# Designing a minibinder against a Rap1a immunity protein domain

The surface covered by the binder was mostly the side of a helix, with loops at its edges. It belonged to a Rap1a immunity protein domain-containing protein from an unclassified Marinobacterium. Every structure and outcome here was computed, and none was measured in an assay.

Target: MRFTTSLRSILPILATLSIFVTPSASAEKTNYTFISGQEVFDALSQESWIVQGYLLGVTDALKHNEDPTLCFEIPLQPDADRVMQSAFLDYWASEEIPNSGVEAITTMMLSKFPCTSKVENN

Starting binder, 64 residues: MTMKENLKIFLKDFAADLKNLEERVKTEGLDDETIKRKASFIIGYNGAKFEFAIEQYFREKAAQ

The predicted pose of the binder on its target:
Amino acid sequence: MRFTTSLRSILPILATLSIFVTPSASAEKTNYTFISGQEVFDALSQESWIVQGYLLGVTDALKHNEDPTLCFEIPLQPDADRVMQSAFLDYWASEEIPNSGVEAITTMMLSKFPCTSKVENN
Amino acid sequence: MTMKENLKIFLKDFAADLKNLEERVKTEGLDDETIKRKASFIIGYNGAKFEFAIEQYFREKAAQ
Repeated sequence: MRFTTSLRSILPILATLSIFVTPSASAEKTNYTFISGQEVFDALSQESWIVQGYLLGVTDALKHNEDPTLCFEIPLQPDADRVMQSAFLDYWASEEIPNSGVEAITTMMLSKFPCTSKVENN
Repeated sequence: MTMKENLKIFLKDFAADLKNLEERVKTEGLDDETIKRKASFIIGYNGAKFEFAIEQYFREKAAQ
């Protein structure tokens, strides 16, 4: 039995492809993204504890934003994080998910948990 | 606030949350699954808040 043919033929095929690094095209002016919207969806579907924390951390940070157009209410109940997780999954189940996880969470919170309307003129 | 100061605040807050969890492990005898769950939540929560600190820093720089 002779192994002379297969070993010598295979090894030289190693690459010449990896010299070229082209990250520059993808680095342009997209929103800063820590986790994609699809990654948030997939992780919450699998009950990821890290992403459950992320969901709450994003909503806390948004709540302290001074932008009056970002008005939503975090549910006032012991299982608020689970309610928001279910709402996220329901909202995006049949929609095109934004590329940004922060945008996906923001859009869902504004739609599913809007502030109680303030009637400025009675 | 500089990015250096933002990093210091993040490290302080993250370490404080983890230190608090460590004290609870010592005093309450938490099991491994509970420790994993709480630590994982702390990582995600503080990661999100640091992400917002980074975004706010660059937004303020662009406005100058």

The binder's second helix lay along the target, from W49 past G53 and G57 to A61 and L62, with target F34 and V102 alongside. Each variant carried edits to the baseline, the best binder so far, and was compared with it.

## Along the target helix

The first variant combined Y45P and K49N. Binder Y45 had covered target G53, L56 and G57 and hydrogen-bonded to D60, while binder K49 only grazed G57. I'd call the pair a heavy loser for predicted binding. No reliable pose emerged. Proline removes the ring and hydroxyl and disrupts helices, so it was the likelier culprit, though the edits were not separated.

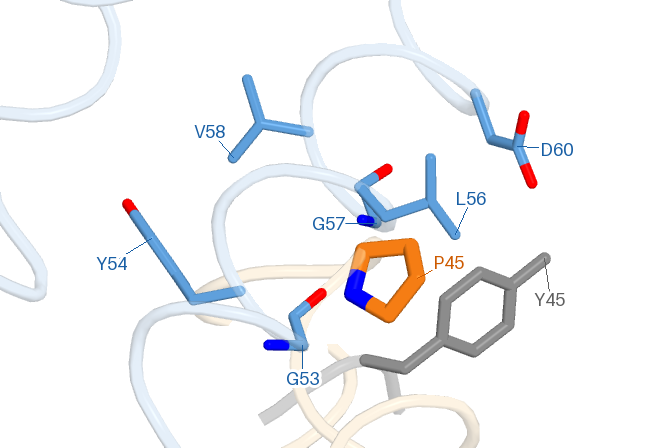
Y45P laid onto the earlier pose near target G53, L56, G57 and D60, with the old side chain gray, the new one orange and target residues blue. Only one of the repeated predictions is pictured each time, with dashes for its possible hydrogen bonds; a bond that most other predictions lack is treated as absent in the text.

Next came E33K and A48K. Binder E33 had rested on target W49, and binder A48 against target Y54, G57 and V58. Checked in silico, this looked like a large downgrade. The complex could not be placed with confidence. A long, charged lysine may not have fitted the alanine's space, but the charge reversal at binder 33 could also have contributed.

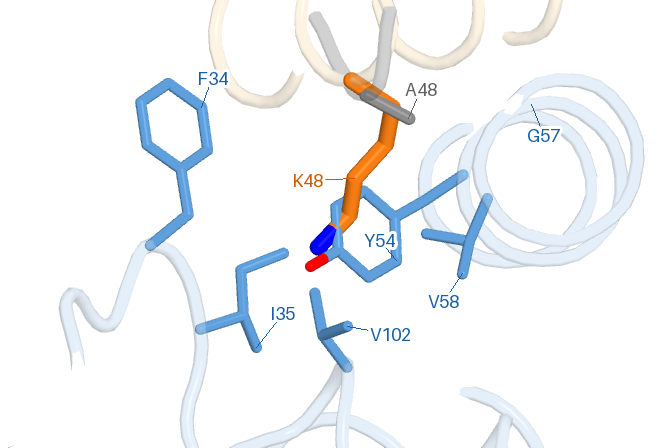
A48K laid onto the earlier pose beside target Y54, G57 and V58.

F52E replaced a binder ring that had touched target V58, A61, L62 and V102. Predicted binding strength seemed about level with the baseline, which was retained. The glutamate reached only A61 and L62, suggesting that the phenylalanine's wider contact had brought little net benefit.

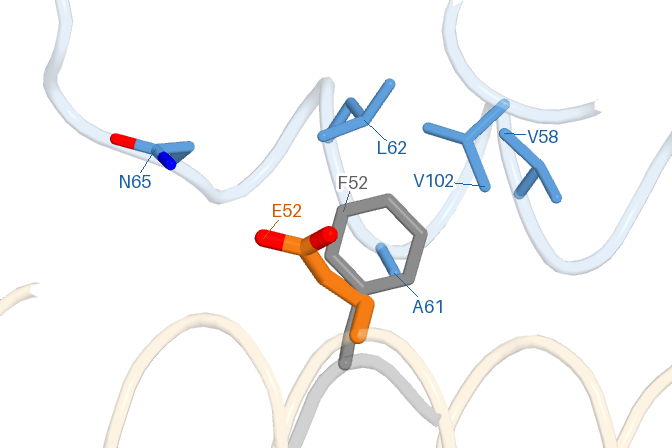
F52E among target V58, A61, L62 and V102.

F52H put a smaller, more polar ring against that same nonpolar patch. Judged against the baseline, its modelled hold was firmer, and it became the new baseline. The histidine touched only target A61, so the contacts did not explain the gain.

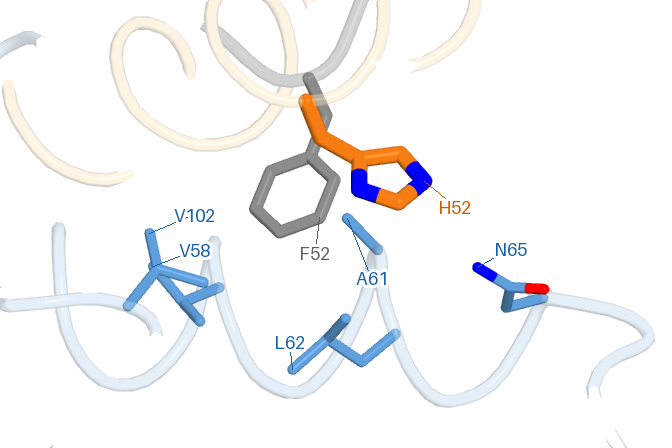
F52H near target V58, A61, L62 and V102.

F41T removed the binder ring lying over target Q52, G53 and L56. Versus the baseline, this variant was predicted to be a far weaker binder. It had no dependable pose. Glycine leaves a shallow hollow on a helix that a broad ring can cover; threonine was probably too short, and it also favors helices less.

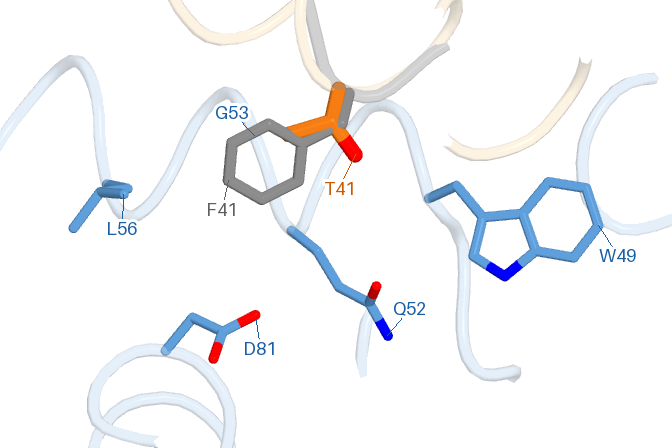
F41T laid onto the earlier pose near target Q52, G53 and L56.

K36N and A48L were made together. Binder K36 had leaned on target W49, and A48 still faced target Y54, G57 and V58. With both present, the hold was expected to loosen sharply. Again the model settled on no convincing pose. Leucine is uncharged, so crowding at binder 48 would account for both this result and the lysine one, although each came with a second edit.

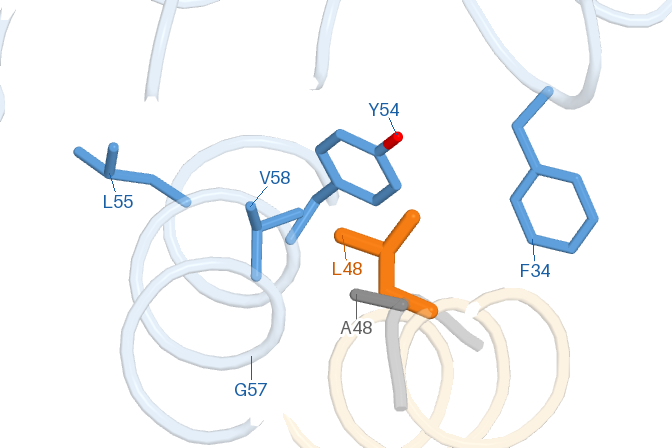
A48L laid onto the earlier pose against target Y54, G57 and V58.

## The binder's first helix and the target's tryptophan

A15P and R24K changed the binder's first helix, where neither residue had steady contact with the target. I'd call the pair a loser for predicted binding. The new residues also stayed clear, while binder K49 gained contact with target A61. Proline may have disturbed the supporting helix, a likelier cause than the conservative lysine.

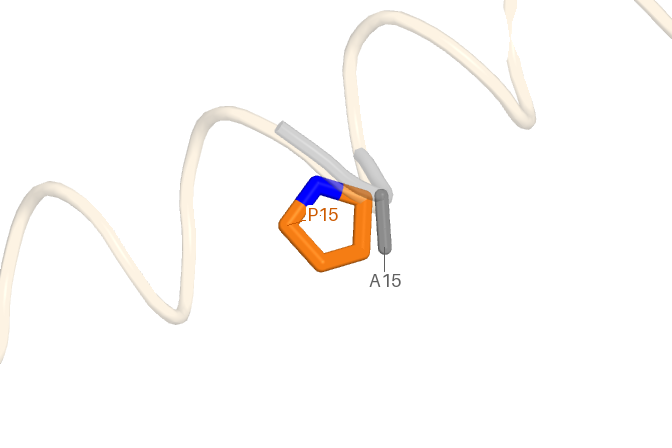
A15P, with the old binder laid onto the new pose and no target residue close enough to draw.

R37M replaced a binder arginine that lay against target W49. Checked in silico, it looked like a wash and was not kept. Methionine touched the same ring, suggesting that the side chain's nonpolar length served there without the charge.

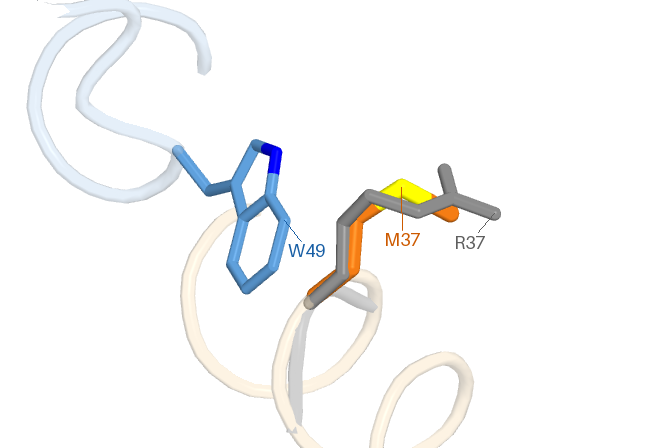
R37M beside target W49, with the old binder laid onto the new pose.

## The face around target G57 and A61

A48G and H52V shrank the binder residues facing target Y54, G57 and V58, and target A61, respectively. Predicted binding strength seemed far higher than for the baseline, and both edits were carried forward. Binder G48 only brushed its neighbors, while V52 nestled against target V58, A61, L62 and V102. Binder G44 gained a backbone-to-backbone hydrogen bond with target Y54, and binder F50 reached target F34. Binder K49 lost a salt bridge to target D60 but gained contact with A61.

Smaller side chains plausibly let the helices approach more closely, with valine still covering the nonpolar patch. Neither edit was tested alone, so the credit belonged to the pair.

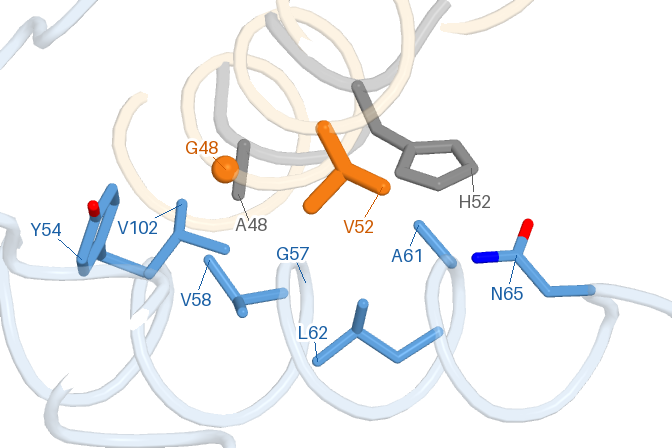
A48G and H52V facing target Y54, G57, V58, A61, L62 and V102.

K36W and K49L replaced binder lysines that lay on target W49 and on target G57 and A61, respectively. Judged against the baseline, the computed hold was neither firmer nor looser, and the lysines stayed. Both replacements kept the same partners, so the lysines' carbon chains had apparently supplied enough packing already.

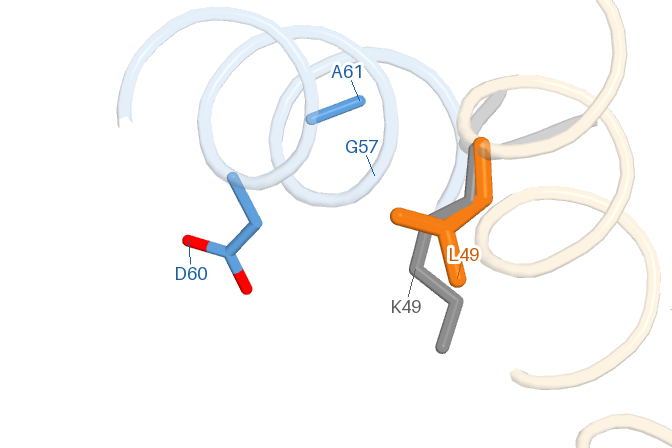
K49L near target G57, D60 and A61.

## The ends of the interface

S40W enlarged a binder serine that touched target W49 and I50. Versus the baseline, it was predicted to be an equally good binder and was set aside. The tryptophan met the same residues, and binder I43 now reached target I50. This edge seemed to have room for bulk without rewarding it.

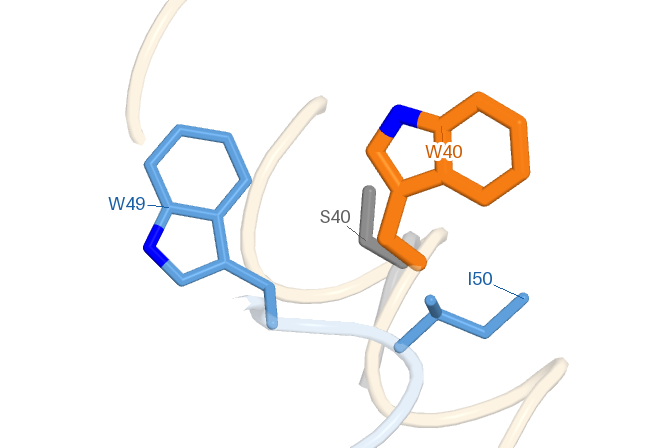
S40W beside target W49 and I50.

At the other end, E55K and Q56E changed binder residues that had rested on target V102 and grazed target N65, respectively. With both present, the grip was expected to stay much the same, so the baseline stood. Binder K55 hydrogen-bonded to target N31, T33 and the Y32 backbone while touching Y32 and V102, and binder E56 hydrogen-bonded to target N65. Such bonds at an edge may do little more than replace bonds to water.

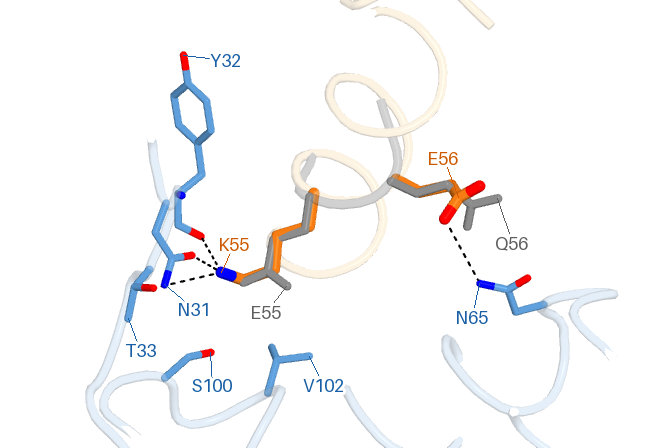
E55K and Q56E near target N31, Y32, T33, N65 and V102.

## The loop around target F34

E51M replaced a binder glutamate that sat against target T33, F34, Y54 and V102 and hydrogen-bonded to the F34 backbone and to Y54. I'd call it a loser for predicted binding. Methionine kept only the F34 packing. Binder F50 and I54 also lost target F34, and binder F58 lost target Y32. The carboxylate had probably held the loop where these neighbors could reach it.

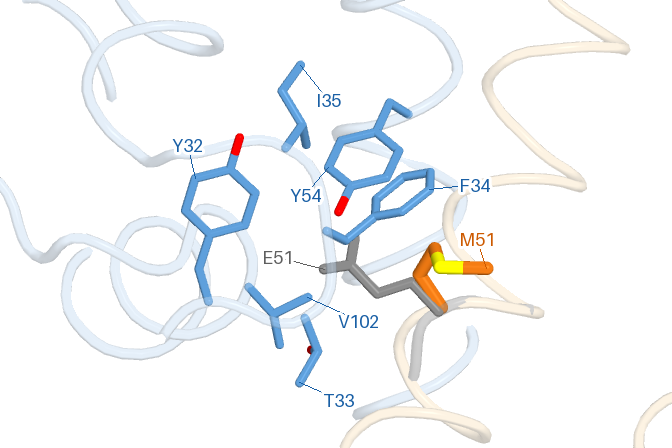
E51M near target T33, F34, Y54 and V102.

F50Q and E51F changed that glutamate together with the adjacent binder ring, which had touched target F34. Checked in silico, the pair looked like a steep downgrade. Binder Q50 made no lasting contact, F51 touched only target F34, and binder I54 came away from it. The missing hydrogen bonds probably mattered again, with the share owed to F50Q unresolved.

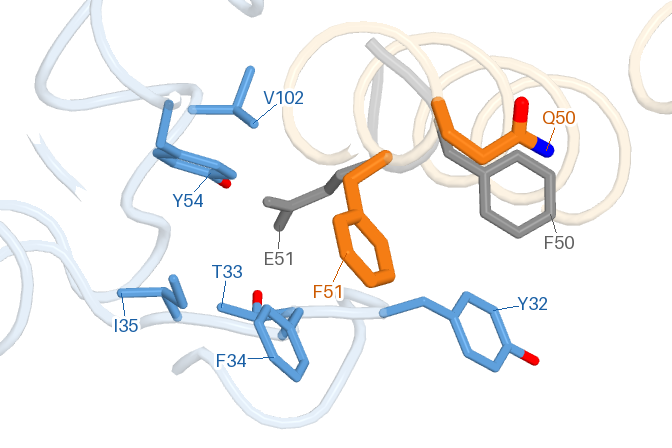
F50Q and E51F near target Y32, F34 and Y54.

E51L put a branched hydrocarbon in place of the same hydrogen-bonding glutamate. Predicted binding strength seemed far lower than for the baseline. Leucine touched target Y32, F34 and Y54, yet binder F50, I54 and F58 lost their loop contacts. Like methionine and phenylalanine, it could not stand in for the carboxylate, which suggested that packing alone was insufficient here.

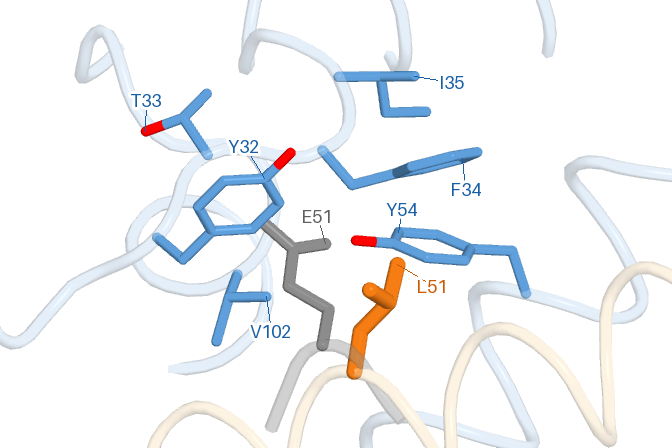
E51L among target Y32, F34 and Y54.

## From the supporting helix to target W49 and Y54

K8E reversed a charge on the binder's first helix, at a residue with no steady target contact. Judged against the baseline, the modelled hold was essentially unchanged, and the edit was dropped. Glutamate also stayed off the target, which probably explained the indifference.

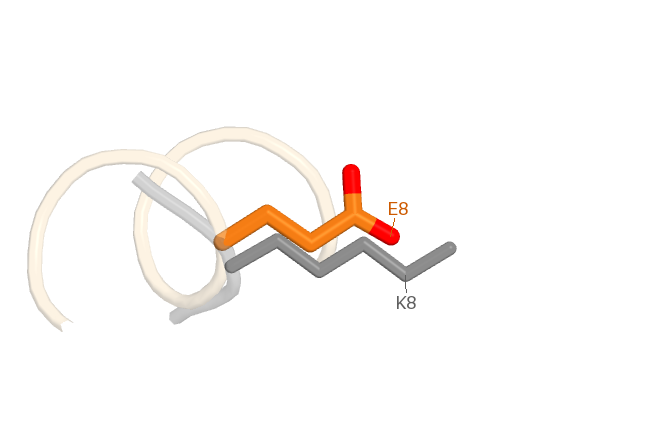
K8E, with no target residue close enough to draw.

R37M was tried again, now in the binder carrying G48 and V52, where R37 still lay on target W49. Versus this baseline, it was predicted to bind equally well and was not adopted. Methionine preserved the contact, again implying that the charge was dispensable.

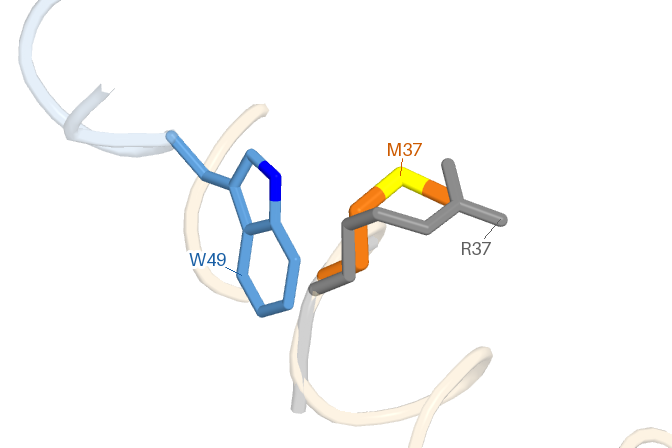
R37M against target W49.

R37I and G48S changed that arginine along with the binder glycine that skimmed target Y54, G57 and V58. With both present, the hold was expected to loosen greatly. Binder I37 still touched target W49, and binder S48 hydrogen-bonded to the backbone of target Y54 and V58 while pressing on Y54 and G57. However, binder G44 lost its backbone bond to target Y54, binder K36 left target W49, and binder F50 left target F34. Even serine may have wedged the helices apart, although a cost from isoleucine could not be excluded.

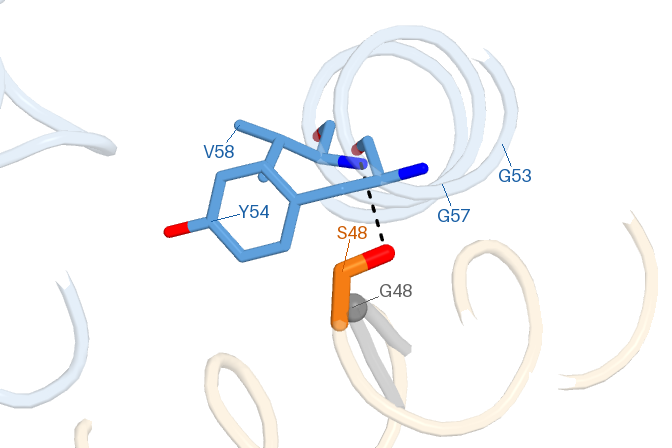
G48S near target Y54, G57 and V58, with the old binder laid onto the new pose.

## The resulting complex

The best design overall carried A48G and F52V, the latter reached by way of histidine. It was predicted to bind far better than the starting binder, with a confidently modelled interface.

Final binder: MTMKENLKIFLKDFAADLKNLEERVKTEGLDDETIKRKASFIIGYNGGKFEVAIEQYFREKAAQ

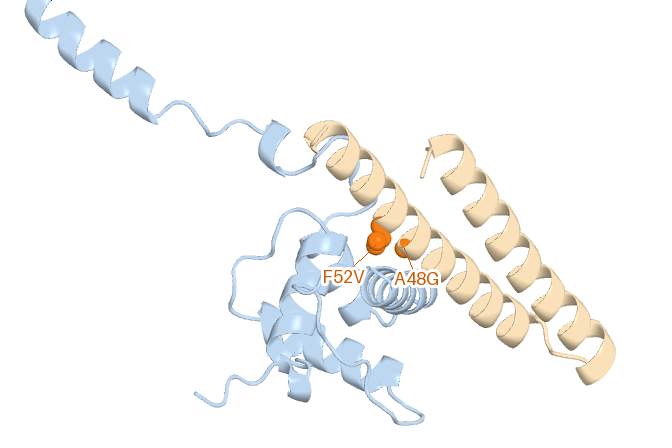
The whole final complex, with the target pale blue, the binder pale orange and the side chains that differ from the start as orange spheres.

## What this target wanted from a binder

The predictions favored a helix lying close against the target's own. Binder G48 with a compact, nonpolar V52 worked best as a pair, allowing binder G44 its backbone bond to target Y54. Aromatic rings at binder 41 and 45 covered the stretch around target G53, L56 and G57, with the tyrosine also bonding to D60; the evidence for F41 was the more direct. Binder 51 called for glutamate, bonding to target Y54 and the F34 backbone, supported by nonpolar binder residues at 50, 54 and 58.

The edges accepted varied side chains, but extra bulk near target W49 and extra hydrogen bonds at the far rim brought no predicted gain. The predictions argued against a nonpolar residue at binder 51 or a small one at 41 and, from paired edits only, against enlarging binder 48 or putting proline in either helix.